Scientist: A phenylalanine near the chain's end is the only aromatic residue at this site on a Streptococcus bacteriocin immunity protein. The binder is a nanobody, numbered sequentially along its chain.

Target: MMRNEFRERVEQLLQQKEINENSELSHLFRLAIQNLDRNEKYQTVMANLSQGLSLYLMTHHYQAPKSVIDFGLWIAKAPSQERGRLAFLQMLAQTLQGFR

Starting nanobody: QVQLVESGGGLVQPGGSLRLSCAASRSLSDVVLAGWYRQAPGKERESVASHLLNLLANYADSVKGRFTISRDNAKNTVYLQMNSLKPEDTAVYYCTTIYESDYRNSWGQGTQVTVSS

How do they meet?

Colleague: All the structures and outcomes we discuss are model predictions rather than experimental findings. The site is mostly helical, with target Leu73, Leu89, Ala93 and Leu96 offering hydrophobic surface among polar and charged neighbours. The binder's CDR1 touches target Leu96, its CDR2 leucines cover the area around target Leu89, and its CDR3 reaches that phenylalanine, Phe99.

Scientist: What happens with Ile98 to Phe and Asn105 to Gln, both in CDR3?

Colleague: Affinity is expected to stay about the same. Phe98 keeps target Leu96 and adds Phe99, while Gln105 leaves target Arg100 to hydrogen-bond with the backbone of Gln97 and Phe99. Binder Val32 loses its hydrophobic contacts, so gains and losses may cancel.

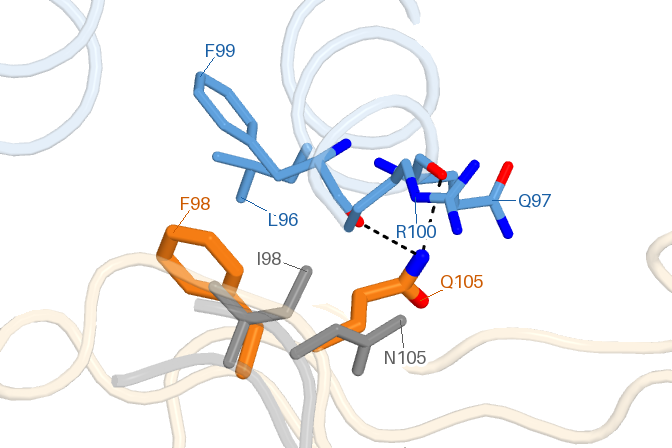
Ile98 to Phe and Asn105 to Gln near target Leu96, Gln97, Phe99 and Arg100, with old side chains gray, new ones orange and target residues blue. Only one of the repeated predictions is pictured each time, with dashes for its possible hydrogen bonds; a bond that most other predictions lack is treated as absent in the text.

Scientist: And Leu52 to Tyr in CDR2, with Ile98 to Met?

Colleague: Little change in affinity is predicted. Tyr52 keeps target Ala93, trades Leu89 for Leu96 and hydrogen-bonds to Gln97, while Met98 still touches Leu96. But binder Leu33 and Ser50 lose their contacts, so the tyrosine seems to take over its neighbours' work.

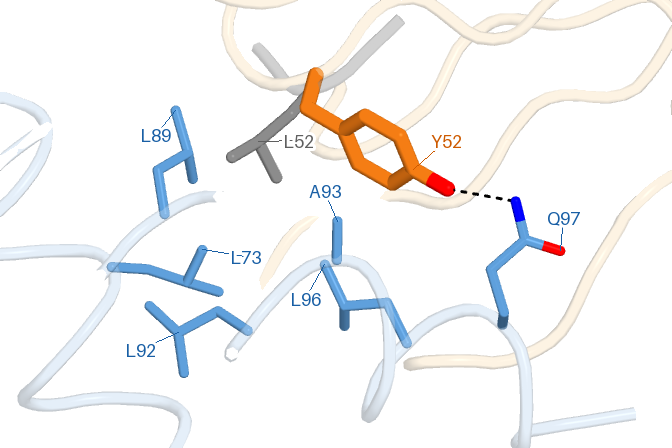
Leu52 to Tyr beside target Leu89, Ala93, Leu96 and Gln97.

Scientist: What about Leu56 to Phe in CDR2?

Colleague: That is expected to reduce affinity. The ring keeps target Leu89 and Gln90 and reaches Leu86, but binder Tyr37, in the framework, loses target Arg100. The extra bulk may shift how the nanobody sits.

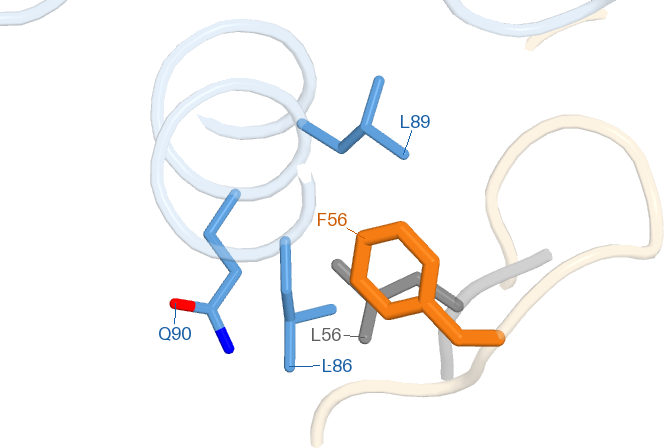
Leu56 to Phe beside target Leu86, Leu89 and Gln90.

Scientist: Suppose we take Leu52 to Phe and Asn105 to Phe?

Colleague: This mutant is expected to reduce affinity sharply. Leu52 lay against target Leu89 and Ala93, and Asn105 against Arg100, but the mutant cannot be placed reliably on the target. Either ring could be responsible.

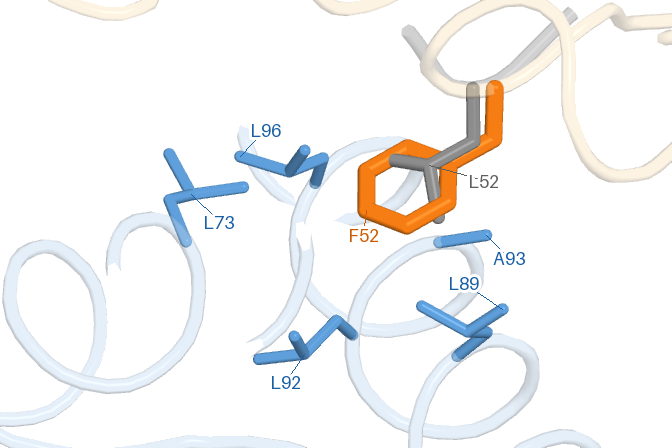
Leu52 to Phe near target Leu89, Ala93 and Leu96.

Scientist: How does Asn58 to Leu, in CDR2, fare?

Colleague: Predicted affinity is essentially unchanged. A hydrogen bond to target Gln90 becomes a nonpolar contact with the same residue, suggesting that the bond is dispensable. The starting design remains the running best.

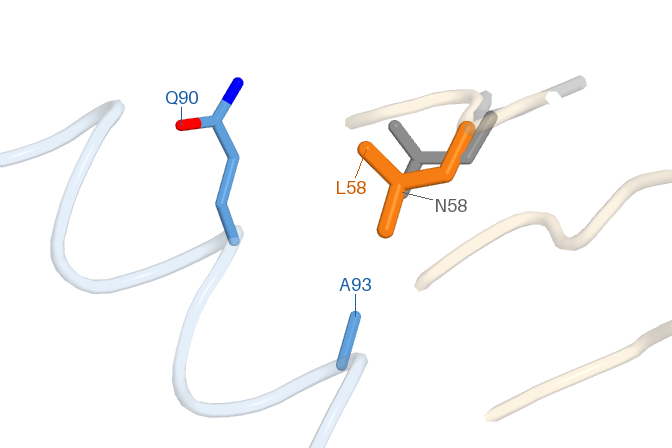
Asn58 to Leu beside target Gln90 and Ala93.

Scientist: And Leu53 to Trp in CDR2, with Asn105 to Ile?

Colleague: A large reduction in affinity is expected. Leu53 rested on target Lys77 and Asn105 on Arg100, and now no dependable binding geometry emerges. Tryptophan may crowd the helix, or isoleucine may suit its polar surroundings poorly.

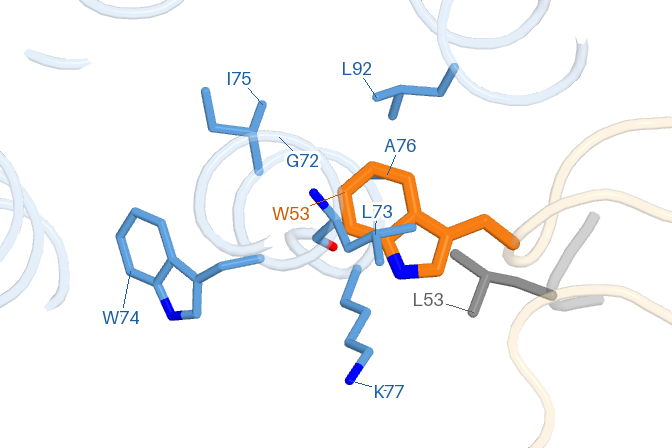
Leu53 to Trp, laid onto the earlier design's pose, near target Leu73, Ala76 and Lys77.

Scientist: What comes of Leu55 to Tyr in CDR2, with Glu100 to Gln in CDR3?

Colleague: Together they are expected to enhance affinity, and this mutant becomes the running best. Tyr55 keeps target Leu89 and adds a hydrogen bond to the backbone of Ala76. Gln100 exchanges the salt bridge with target Lys77 for a hydrogen bond and also touches Leu73. A neutral amide may be easier to settle beside that leucine, though neither replacement is isolated here.

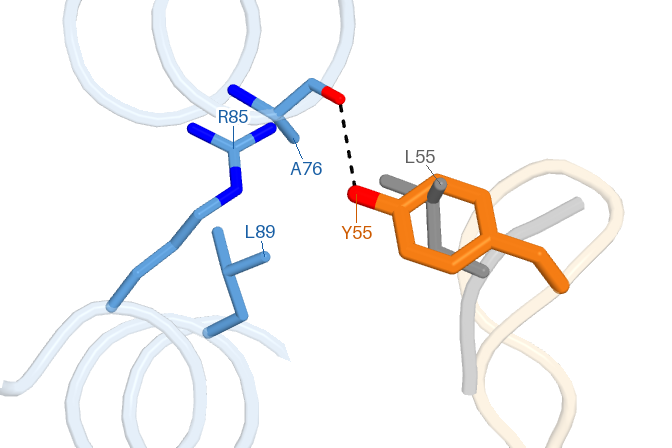
Leu55 to Tyr beside target Ala76, Arg85 and Leu89.

Scientist: On that background, what about Leu33 to Arg in CDR1 and Asn58 to Tyr?

Colleague: Predicted affinity falls steeply. Leu33 sat against target Ala93, Leu96 and Gln97, whereas Asn58 only grazed Gln90 and Ala93. The mutant's placement is too uncertain to read. Burying a charge on hydrophobic surface is a plausible cost, but the tyrosine may contribute.

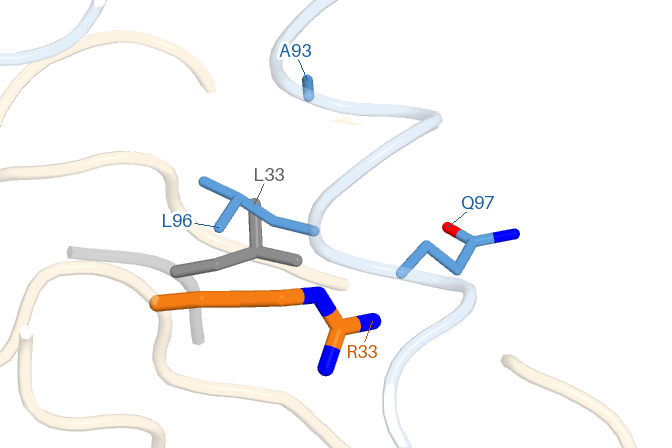
Leu33 to Arg near target Ala93, Leu96 and Gln97.

Scientist: And Leu33 to Ile with Leu53 to Phe?

Colleague: The pair is expected to reduce affinity greatly. Ile33 loses target Gln97, while Phe53 adds Leu73 to its contacts with Ala76 and Lys77. Elsewhere, binder Val32 leaves target Leu96 and binder Asn105 leaves target Arg100. Both replacements stay hydrophobic, so shape may be the problem.

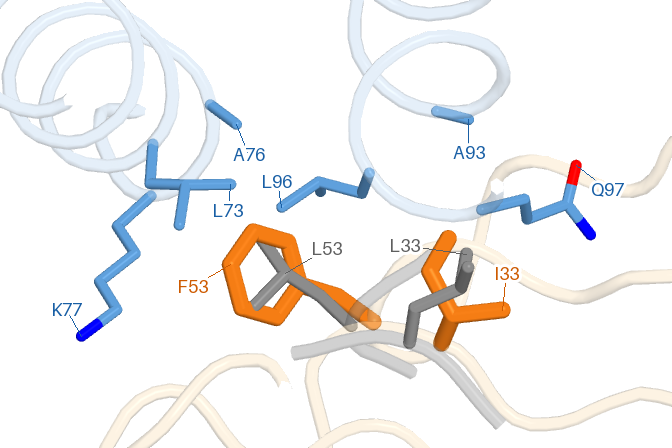
Leu33 to Ile and Leu53 to Phe among target Leu73, Ala76, Lys77, Ala93, Leu96 and Gln97.

Scientist: What does Gln100 to Ser do?

Colleague: It is expected to reduce affinity severely. Glutamine touched target Leu73 and hydrogen-bonded to Lys77, whereas serine makes no lasting contact. It is probably too short to bridge the gap.

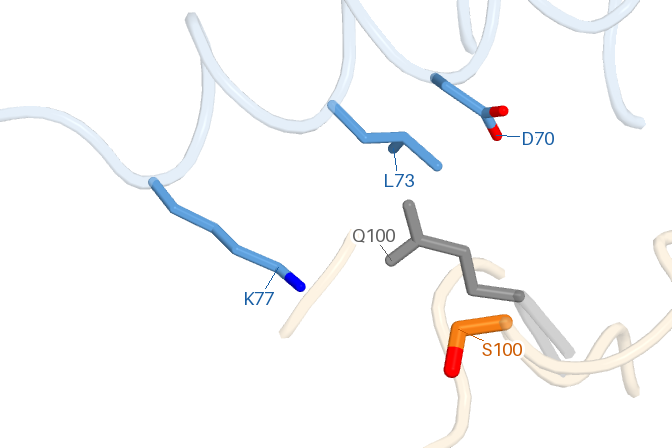
Gln100 to Ser near target Asp70, Leu73 and Lys77.

Scientist: How about Asn105 to Lys?

Colleague: This replacement is expected to enhance affinity, and it joins the running best. Asparagine bonded to the backbone of target Phe99 and touched Arg100. Lysine instead lies along target Gln97 and bonds to its backbone. Its long, positively charged side chain may suit the exposed carbonyls where the helix ends.

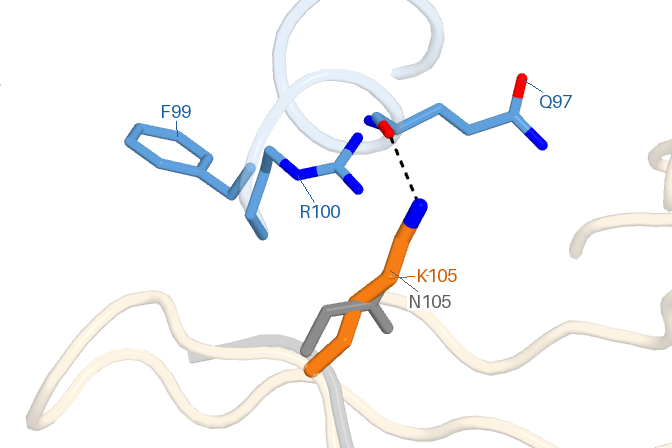
Asn105 to Lys beside target Gln97, Phe99 and Arg100.

Scientist: What if we make Leu52 to Asp and, in CDR3, Tyr103 to Val?

Colleague: Expected affinity drops dramatically. Leu52 covered target Leu89 and Ala93, while Tyr103 spanned Lys66, Ile69, Asp70, Leu73, Leu96 and Phe99. No trustworthy arrangement is found for the mutant. A carboxylate on nonpolar surface and a much shorter residue at 103 could each do harm.

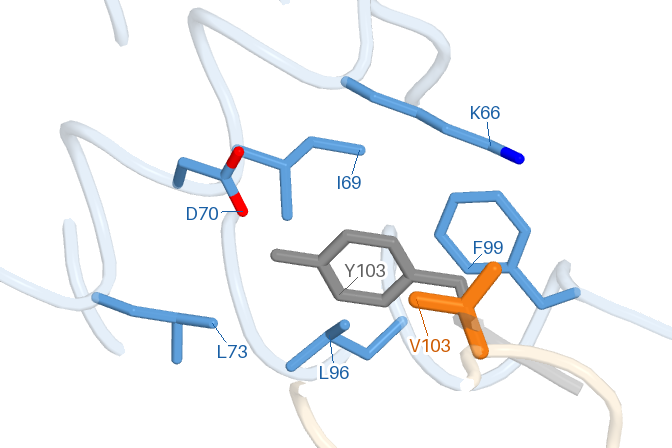
Tyr103 to Val, laid onto the earlier design's pose, near target Lys66, Ile69, Asp70, Leu73, Leu96 and Phe99.

Scientist: And Leu33 to Ile with Ile98 to Phe?

Colleague: That combination is expected to reduce affinity. Ile33 adds target Ala93 and Phe98 adds target Phe99, but binder Val32 and Tyr103 both lose target Leu96, and the tyrosine also loses Leu73. The new side chains may displace well-fitted neighbours.

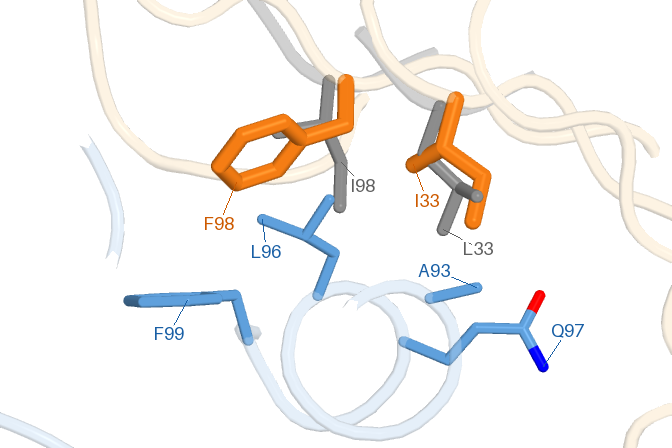
Leu33 to Ile and Ile98 to Phe near target Ala93, Leu96, Gln97 and Phe99.

Scientist: What about Tyr103 to Leu?

Colleague: Affinity is predicted to hold roughly steady, so the running best keeps its tyrosine. Leucine retains target Lys66, Ile69 and Phe99 but gives up Leu73, Leu96 and the hydrogen bond to Asp70, while binder Lys105 gains target Arg100. Hydrophobic contact around target Ile69 and Phe99 may matter more than the ring or hydroxyl.

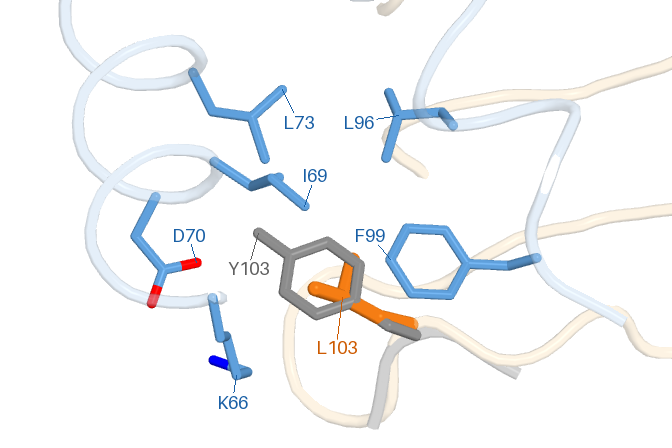
Tyr103 to Leu near target Lys66, Ile69, Asp70 and Phe99.

Scientist: And Asn54 to Asp with Tyr55 to Leu, both in CDR2?

Colleague: The expected effect is enhanced affinity, making this the running best. The restored Leu55 gives up the backbone bond to target Ala76 but nestles against Ala76 and Leu89, and binder Asn58 regains its bond to target Gln90. Position 54 has no stable target contact before or after. Its new charge might complement nearby target Lys77 and Arg85, but the contacts don't show this, and the credit cannot be divided.

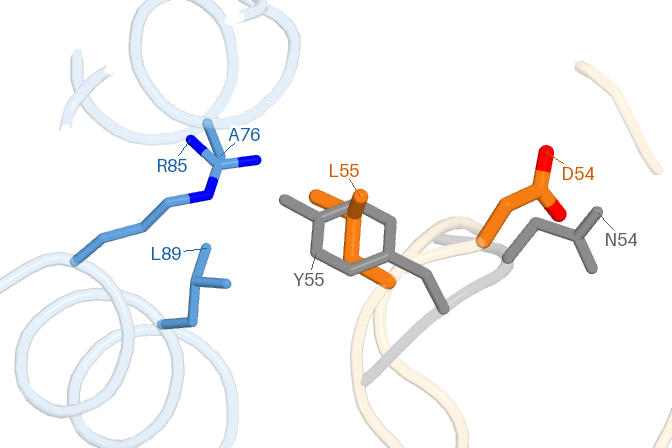
Asn54 to Asp and Tyr55 to Leu near target Ala76, Arg85 and Leu89.

Scientist: What happens with Leu53 to Val and Leu56 to Trp?

Colleague: They are expected to reduce affinity substantially. Val53 still touches target Lys77, and Trp56 adds Leu86 and Ala93 to Leu89 and Gln90. However, binder Leu55 loses target Leu89, binder Asn58 its bond to target Gln90, and binder Gln100 target Leu73. The large ring may push the loop out of place, though valine could share the blame.

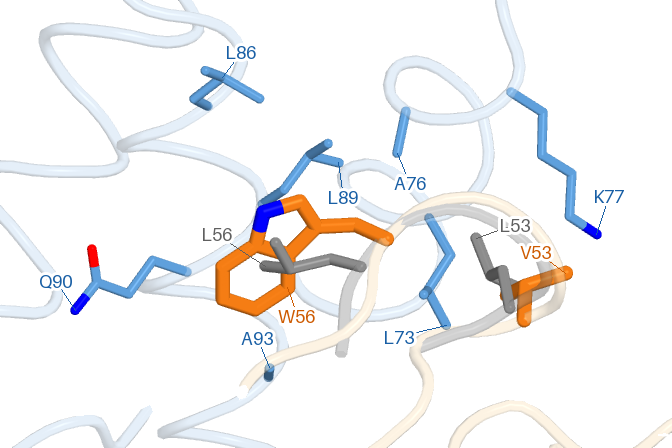
Leu53 to Val and Leu56 to Trp near target Lys77, Leu86, Leu89, Gln90 and Ala93.

Scientist: And Leu56 to Phe alone, on this background?

Colleague: Reduced affinity is predicted. The ring again reaches target Leu86, but binder Leu55 loses target Leu89 and binder Asn58 loses its bond to target Gln90. As before, the extra bulk seems to cost contacts elsewhere.

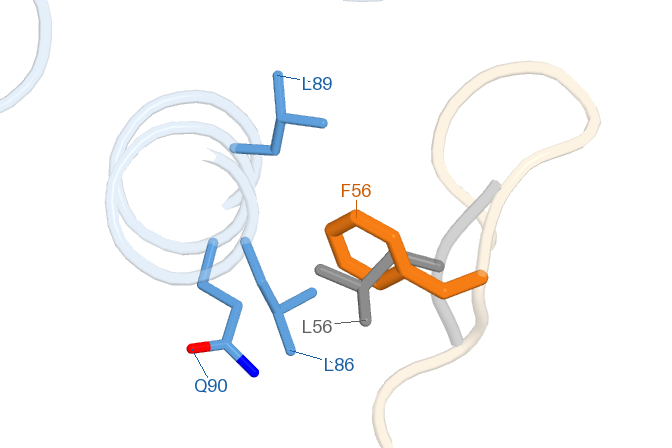
Leu56 to Phe against target Leu86, Leu89 and Gln90.

Scientist: Which design is best overall?

Colleague: The one carrying Asn54 to Asp, Glu100 to Gln and Asn105 to Lys. Its interface is confidently modelled, and it is expected to enhance affinity greatly over the start.

Final nanobody: QVQLVESGGGLVQPGGSLRLSCAASRSLSDVVLAGWYRQAPGKERESVASHLLDLLANYADSVKGRFTISRDNAKNTVYLQMNSLKPEDTAVYYCTTIYQSDYRKSWGQGTQVTVSS

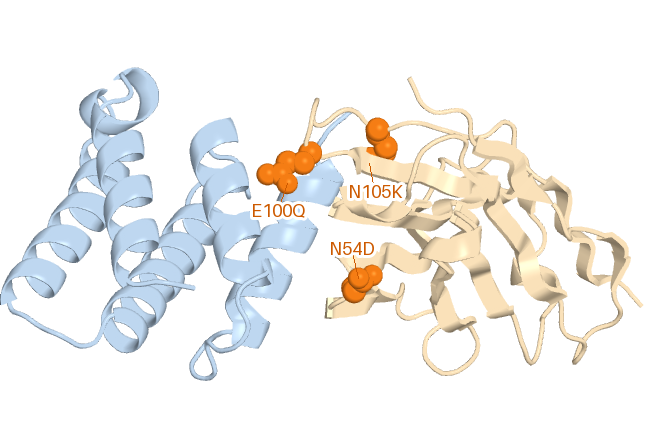
The final complex, with the target pale blue, the binder pale orange and side chains differing from the start as orange spheres.

Scientist: So what does this target want from a binder?

Colleague: The predictions favor medium-sized aliphatic side chains over its helices. Binder Val32, Leu33 and Ile98 gather around target Leu96, and binder Leu52, Leu55 and Leu56 around target Leu89, with binder Leu53 on target Lys77. Binder position 103 suits a sizeable hydrophobic residue, tyrosine or leucine, against target Ile69 and Phe99.

At the edges, they favor polar residues with reach. Binder Gln100 ends up touching target Leu73 and bonding to Asp70, and binder Lys105 bonds to the backbone of target Gln97. Binder Asp54 is compatible, and position 58 accepts asparagine or leucine.

Avoid serine at binder position 100 and aromatic bulk at 56. Charges at 33 or 52, rings at 53, isoleucine at 33 and hydrophobic residues at 105 also look risky, though each appears only alongside another replacement. Above all, the predictions favor side chains that fit without dislodging their neighbours.